Changing a nanobody residue by residue against a GNAT acetyltransferase

The target was a GNAT acetyltransferase from Lachnospiraceae, or possibly one domain of it: MLTYDDALNMNYYKKTTFSGWMENMRFKITKDTSDDGEDIFHAWIWQGPYIFDLVPAEKKIEHTEPFTEDGRKATVDWINKEFDSHLDLYGKKVCR

The starting binder was this nanobody: EVQLVESGGGVVQPGGSLRLSCAASGSVFSKLVLYWYRQAAGIERELIATIKPDGSTEYVDSVKGRFTISRDNSENTMYLQMNSLRAEDTGLYYCAATLQEGYQTTDYWGQGTLVTVSS

The predicted pose of the binder on its target:
């Protein structure tokens, strides 16, 4: 599970995109601007190992949150929730 | 920082063979997920093969049985052996890499090497 600390702080996102990988799920979190001119987090997830720029848009799931500390945490929570909801695509099943 | 440089492109007749190389800079080569992409004129760049740090490989159906991706960690080099080449294999071939450290990744691209299959 991605933690709030793993996703780094608000200052990181002022300059940099977080590109990440959790088992067979890749994800991207960036600072963006909404149509209304508000700062937001824009996040995507898709099945790995493929590189973002060449994955078709219909194969990515998107999410946005306000560019705030609560929005950062909500973005992390969304990523973990999507991972857990689609373990058949992203996770490896526990083998015993 | 990783820099990727492709080589080995050229002109070849249908049915021929060609071996592409991708040299990587830096000390992290053994950790990279490595890829070959290609782009024909008027078409979006497409993934054709992937090789992971553990050596496992994946291919798209159009190249299975004809192309072989490999890596040599001692030479910091990835290869693409292309056999039974067809006209539709013509295009610009790109090396790509992903470095994963913890949850974070960084993607790298080469500049491309041209492969032309013509009679």
């Amino acid at each position: 599970m991605l933690t709030y600390d793993d996703a780094l702080n608000m200052n990181y996102y002022k300059k940099t995109t977080f590109s990440g990988w959790m088992e067979n799920m890749r994800f991207k979190i960036t600072k963006d601007t909404s149509d209304d001119g508000e700062d937001i987090f824009h996040a995507w997830i898709w099945q790995g190992p493929y590189i973002f720029d060449l994955v078709p848009a219909e194969k990515k799931i998107e999410h946005t949150e306000p560019f705030t500390e609560d929005g950062r945490k909500a973005t992390v929570d969304w990523i973990n929730k999507e991972f857990d909801s689609h373990l058949d695509l992203y996770g490896k099943k526990v083998c015993r | 920082e990783v820099q990727l440089v492709e080589s080995g492109g050229g002109v070849v007749q249908p049915g021929g063979s060609l071996r592409l190389s991708c040299a990587a800079s830096g000390s992290v080569f053994s950790k990279l997920v490595l890829y070959w992409y290609r782009q024909a004129a008027g078409i979006e760049r497409e993934l054709i093969a992937t090789i992971k740090p553990d050596g496992s490989t994946e291919y798209v159906d159009s190249v299975k049985g004809r192309f072989t991706i490999s890596r040599d960690n001692s030479e910091n080099t990835m290869y693409l052996q292309m056999n039974s080449l067809r006209a539709e294999d013509t295009g610009l071939y790109y090396c790509a890499a992903t470095l994963q450290e913890g949850y974070q990744t960084t993607d790298y691209w080469g500049q491309g090497t041209l492969v032309t299959v013509s009679s």

The site combined a target strand (Phe18 to Met22), nearby Arg26, and a loop (Pro49 to Ile51) leading into a helix bearing Leu54. The binder's CDR3 paired backbone to backbone with the strand, while CDR1 and framework side chains covered the loop and helix. Numbering is sequential along each chain and follows no antibody scheme. All structures and outcomes here were computed, not measured. Each trial changed the best binder so far, called the parent.

Trial 1 changed glutamine 100 to lysine in CDR3. The glutamine lay against target Trp21 and hydrogen bonded to its backbone. The variant's affinity was estimated to be higher than the parent's, and it was kept. Lysine still rested on Trp21 but lost the hydrogen bond, so the contacts did not explain the gain.

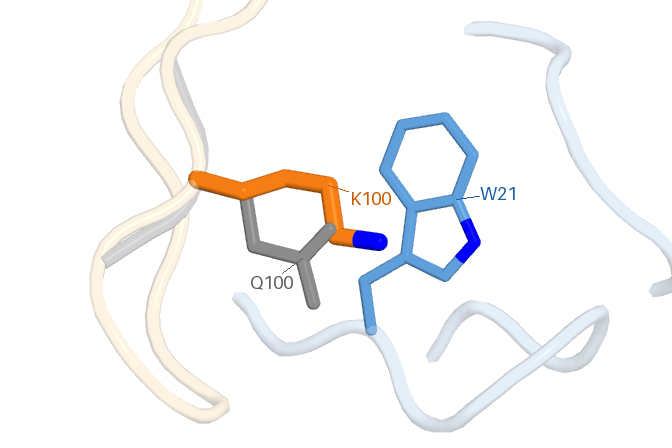
Glutamine 100 to lysine beside target Trp21, with the old side chain gray, the new one orange and the target's residues blue. The close-ups each come from a single predicted structure, whose polar contacts are dashed; the description keeps to bonds found in a majority of the models.

Trial 2 changed glutamate 58 to aspartate in CDR2, where the glutamate hydrogen bonded to target Tyr50. Predicted affinity held steady, and the parent stayed. The shorter aspartate made no lasting contact, suggesting that the bond had been worth little.

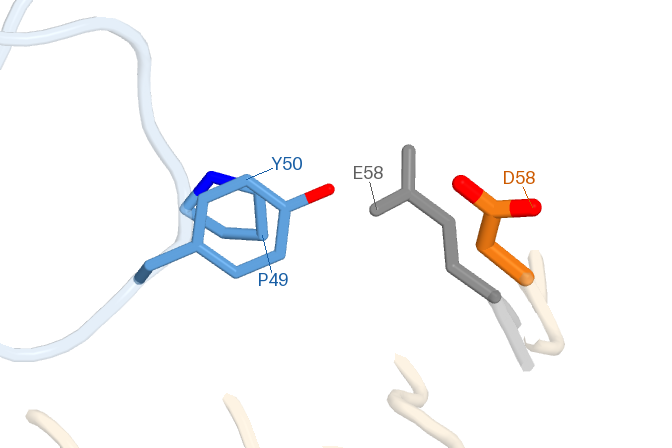
Glutamate 58 to aspartate, with target Pro49 and Tyr50.

Trial 3 changed alanine 96 to isoleucine at the base of CDR3, where alanine only grazed target Ile51. This was expected to strengthen the complex and was carried forward. The new side chain sat firmly against Ile51, probably filling spare room and burying more hydrophobic surface.

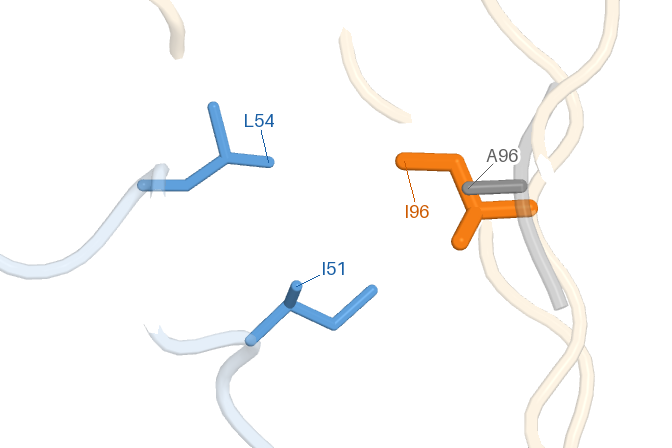
Alanine 96 to isoleucine, with target Ile51 and Leu54.

Trial 4 tried glutamate 58 to aspartate on this new parent, in which the glutamate just brushed target Pro49. The prediction was that binding would hardly move, and glutamate remained. Aspartate again found no stable partner, but there had been little to lose.

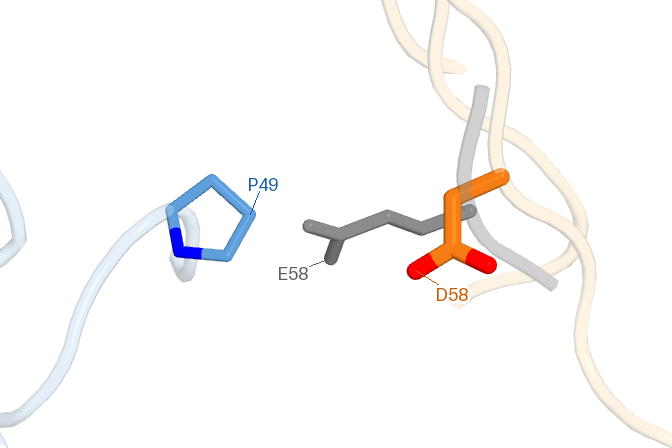
Glutamate 58 to aspartate near target Pro49.

Trial 5 changed threonine 98 to isoleucine in CDR3, where the threonine leaned on target Trp21. Modelled binding trailed far behind the parent's, and the change was dropped. Isoleucine touched target Trp21 and Ile51, but target Arg26 lost its hydrogen bond with binder Tyr35 and its salt bridge with binder Asp107, bonding to binder Thr105 instead. The larger nonpolar group likely disturbed a polar network worth more than the added packing.

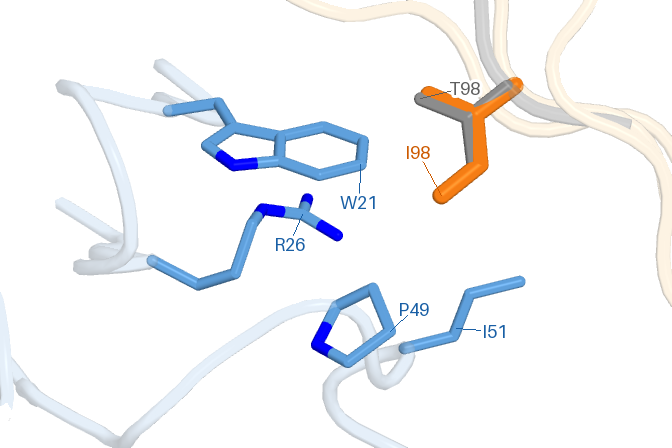
Threonine 98 to isoleucine among target Trp21, Arg26, Pro49 and Ile51.

Trial 6 changed threonine 105 to tyrosine in CDR3. The threonine touched target Trp21, paired backbones with target Ser19, and also hydrogen bonded to that backbone through its side chain. Estimated affinity was lower, so threonine stayed. Tyrosine kept the pairing and spread over target Ser19, Gly20, Trp21 and Arg26, but the side-chain bond vanished and binder Tyr103 stopped packing against target Met1. The ring apparently could not replace a small, well-placed hydroxyl.

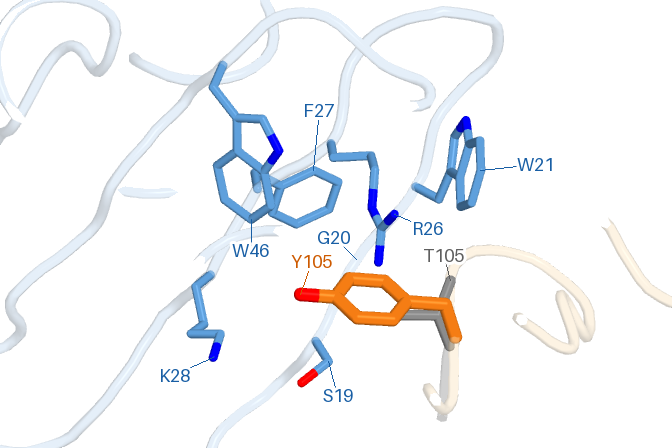
Threonine 105 to tyrosine, with target Ser19, Gly20, Trp21 and Arg26.

Trial 7 changed tyrosine 35 to glutamate in CDR1. The tyrosine lay against target Pro49 and Ile51 and hydrogen bonded to target Arg26 and the Pro49 backbone. Predicted affinity fell sharply, and the parent stood. Glutamate only skimmed Pro49, and binder Trp109 came off target Leu54. An acid might seem suited to a nearby arginine, but no salt bridge formed, and the ring's reach and surface were probably missed.

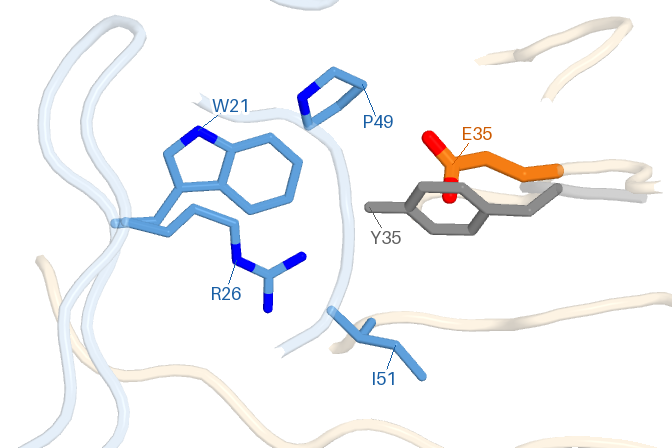
Tyrosine 35 to glutamate, with target Arg26, Pro49 and Ile51.

Trial 8 changed lysine 52 to phenylalanine in CDR2, where the lysine scarcely reached target Asn24. The complex was expected to be stronger, and this became the parent. The ring settled against target Pro49 and Arg96, and binder Glu58 gained a salt bridge to that arginine. Replacing a positive charge with a flat aromatic face plausibly made a better seat for the target's terminal arginine.

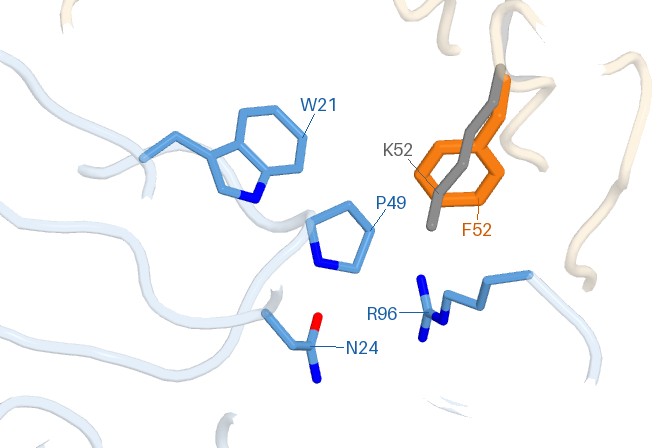
Lysine 52 to phenylalanine, with target Asn24, Pro49 and Arg96.

Trial 9 changed tyrosine 103 to histidine in CDR3. The tyrosine contacted target Met1, Leu2, Asp6 and Met22, hydrogen bonded to the Met1 backbone, and paired backbones with target Trp21. Binding was predicted to be about unchanged, so tyrosine remained. Histidine kept Leu2, Met22 and the pairing, which may have been the contacts that mattered.

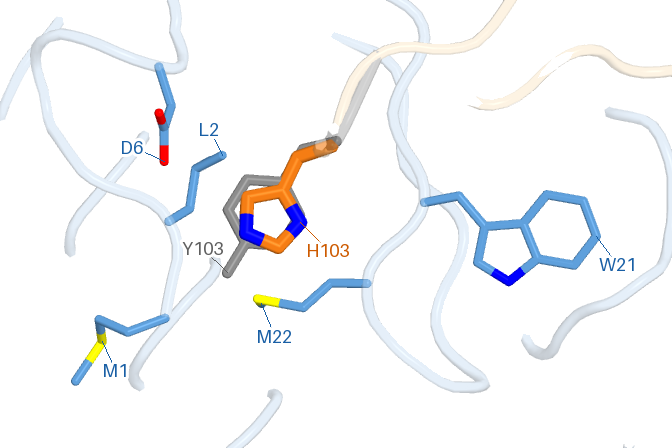
Tyrosine 103 to histidine among target Met1, Leu2, Asp6, Trp21 and Met22.

Trial 10 changed threonine 105 to proline. In this parent the threonine bonded to target Ser19 as before and lay over target Gly20 and Trp21. Computed binding fell far short of the parent's, and proline was discarded. It touched target Gly20, Trp21 and Arg26 but, lacking both an amide hydrogen and a hydroxyl, made no bond to Ser19. Binder Tyr35, Tyr103 and Gln104 also lost interactions with target Arg26, Met1 and Tyr12, respectively, suggesting that the broken strand pairing unsettled its surroundings.

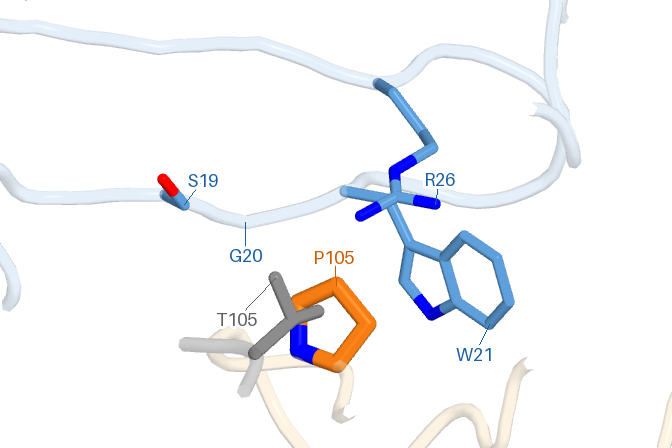
Threonine 105 to proline beside target Ser19, Gly20, Trp21 and Arg26.

Trial 11 changed threonine 98 to leucine, again at the contact with target Trp21. Affinity was estimated to be below the parent's, and threonine was retained. Leucine still met Trp21, but target Arg26 once more traded binder Tyr35 and Asp107 for Thr105, and binder Tyr37 lost its packing against target Ile51. The repeat suggested that hydrophobic bulk here upset the arginine's network, however it was branched.

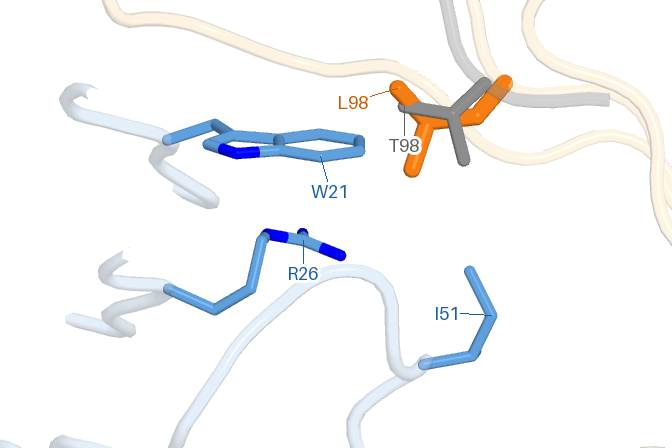
Threonine 98 to leucine, with target Trp21, Arg26 and Ile51.

Trial 12 changed tyrosine 35 to valine, at the residue linking target Arg26, Pro49 and Ile51. Modelled affinity dropped steeply, and the change was set aside. Valine held no lasting contact, so a short hydrophobic group seemed no better able than glutamate to span the gap.

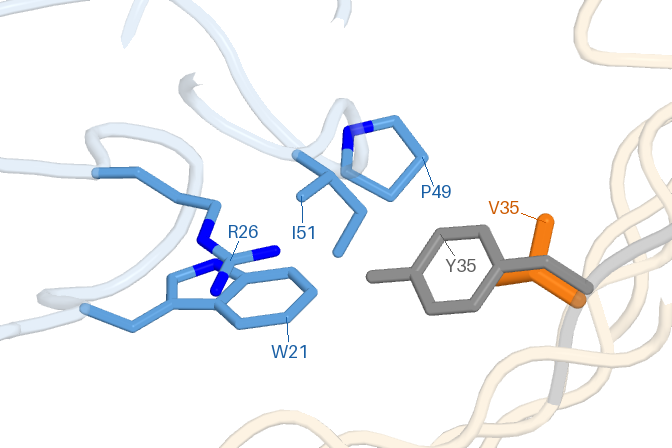
Tyrosine 35 to valine, with target Arg26, Pro49 and Ile51.

Trial 13 changed tyrosine 103 to phenylalanine, removing the hydroxyl that bonded to target Met1. This was expected to leave the complex about as stable, and the parent stayed. Phenylalanine lost Met1 but kept target Leu2, Asp6, Met22 and the Trp21 pairing, again implying that the Met1 contact was dispensable.

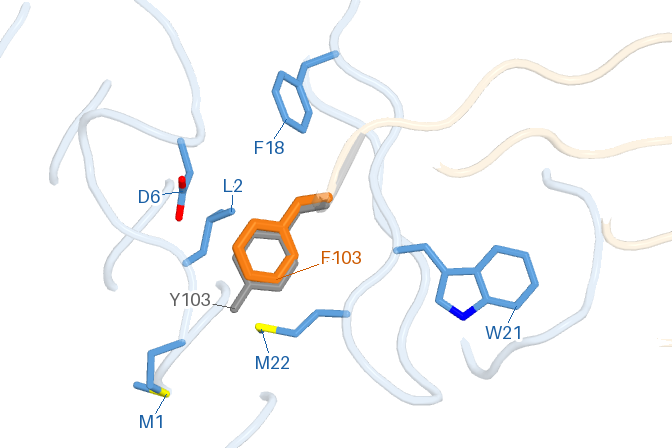
Tyrosine 103 to phenylalanine among target Met1, Leu2, Asp6, Trp21 and Met22.

Trial 14 returned to glutamate 58 to aspartate, with the glutamate now in a salt bridge to target Arg96. The prediction was for much the same binding, and glutamate was kept. Aspartate formed the bridge too, and binder Tyr37 gained a hydrogen bond to the backbone of target Ile51. Either acid appeared long enough.

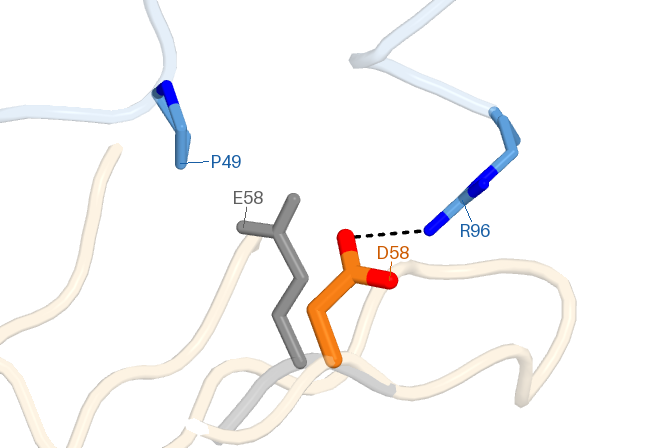
Glutamate 58 to aspartate, with target Pro49 and Arg96.

Trial 15 changed phenylalanine 52 to asparagine, where the ring lay against target Pro49 and Arg96. Predicted binding trailed the parent's, so phenylalanine stayed. Asparagine made no persistent contact and binder Glu58 lost its salt bridge, although binder Asp107 now touched target Ile51. The small polar group probably offered target Arg96 too little support.

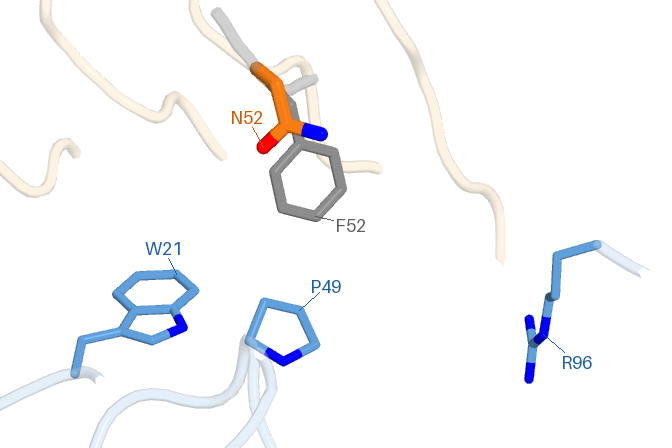
Phenylalanine 52 to asparagine, with target Trp21, Pro49 and Arg96.

Trial 16 changed phenylalanine 52 to methionine, starting from those same contacts. Estimated affinity was lower, and the parent was retained. Methionine reached target Pro49, Val94 and Cys95 but not Arg96, whose bridge to binder Glu58 was again lost. Hydrophobicity alone seemed insufficient without the ring's shape.

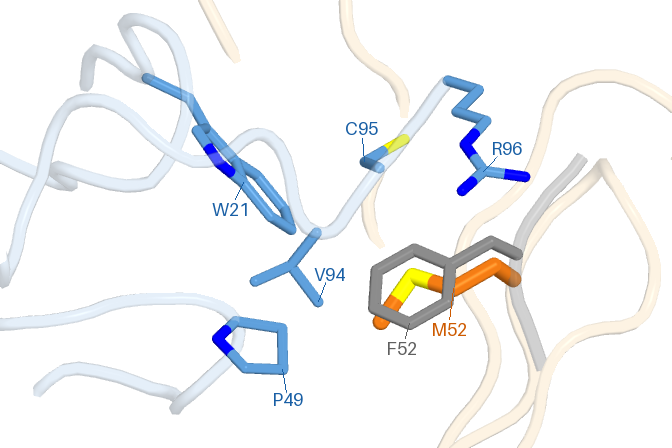
Phenylalanine 52 to methionine, with target Pro49, Val94, Cys95 and Arg96.

Trial 17 changed lysine 100 to tryptophan, where the lysine rested on target Trp21. Computed affinity held level, and lysine remained. Tryptophan touched target Trp21, Val94 and Arg96 and hydrogen bonded to the Trp21 backbone. Binder Phe52 gained target Val94, and binder Asp107 gained target Ile51, while target Arg96 left binder Phe52 and Glu58 for the backbone of binder Gly102. Gains and losses may have cancelled.

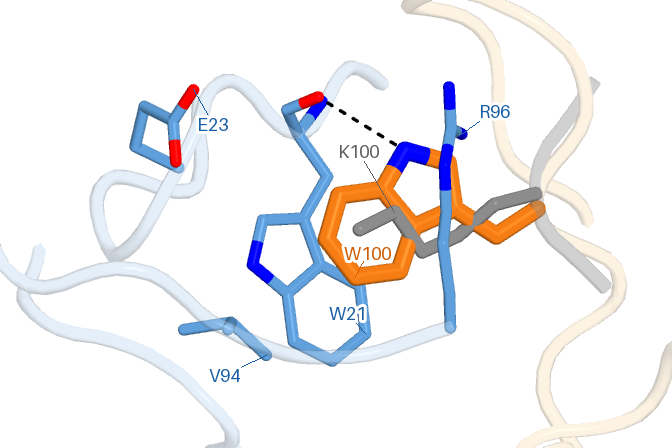
Lysine 100 to tryptophan, with target Trp21, Val94 and Arg96.

The best design came from trial 8 and combined glutamine 100 to lysine, alanine 96 to isoleucine and lysine 52 to phenylalanine. It was predicted to bind far better than the start, with a confidently modelled interface.

Its sequence was: EVQLVESGGGVVQPGGSLRLSCAASGSVFSKLVLYWYRQAAGIERELIATIFPDGSTEYVDSVKGRFTISRDNSENTMYLQMNSLRAEDTGLYYCIATLKEGYQTTDYWGQGTLVTVSS

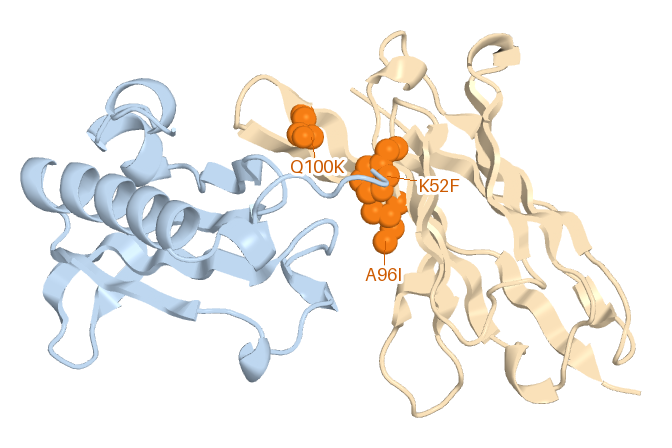
The final complex, with the target pale blue, the binder pale orange and the side chains that differ from the start as orange spheres.

Overall, the predictions favored a binder with Tyr35 spanning target Arg26, Pro49 and Ile51, Thr105 bonded along the target strand, and a small Thr98 leaving binder Asp107 free to pair with target Arg26. They rewarded hydrophobic filling by binder Ile96, at the target Ile51 and Leu54 patch already covered by binder Tyr37 and Trp109. They also favored an aromatic Phe52 against target Pro49 and Arg96, with either acid at binder position 58.

Lysine was preferred to glutamine at binder position 100, with tryptophan about equal to lysine, and position 103 accepted tyrosine, phenylalanine or histidine. The predictions argued against shorter side chains at binder position 35, larger hydrophobic ones at 98, tyrosine or proline at 105, and giving up the ring at 52.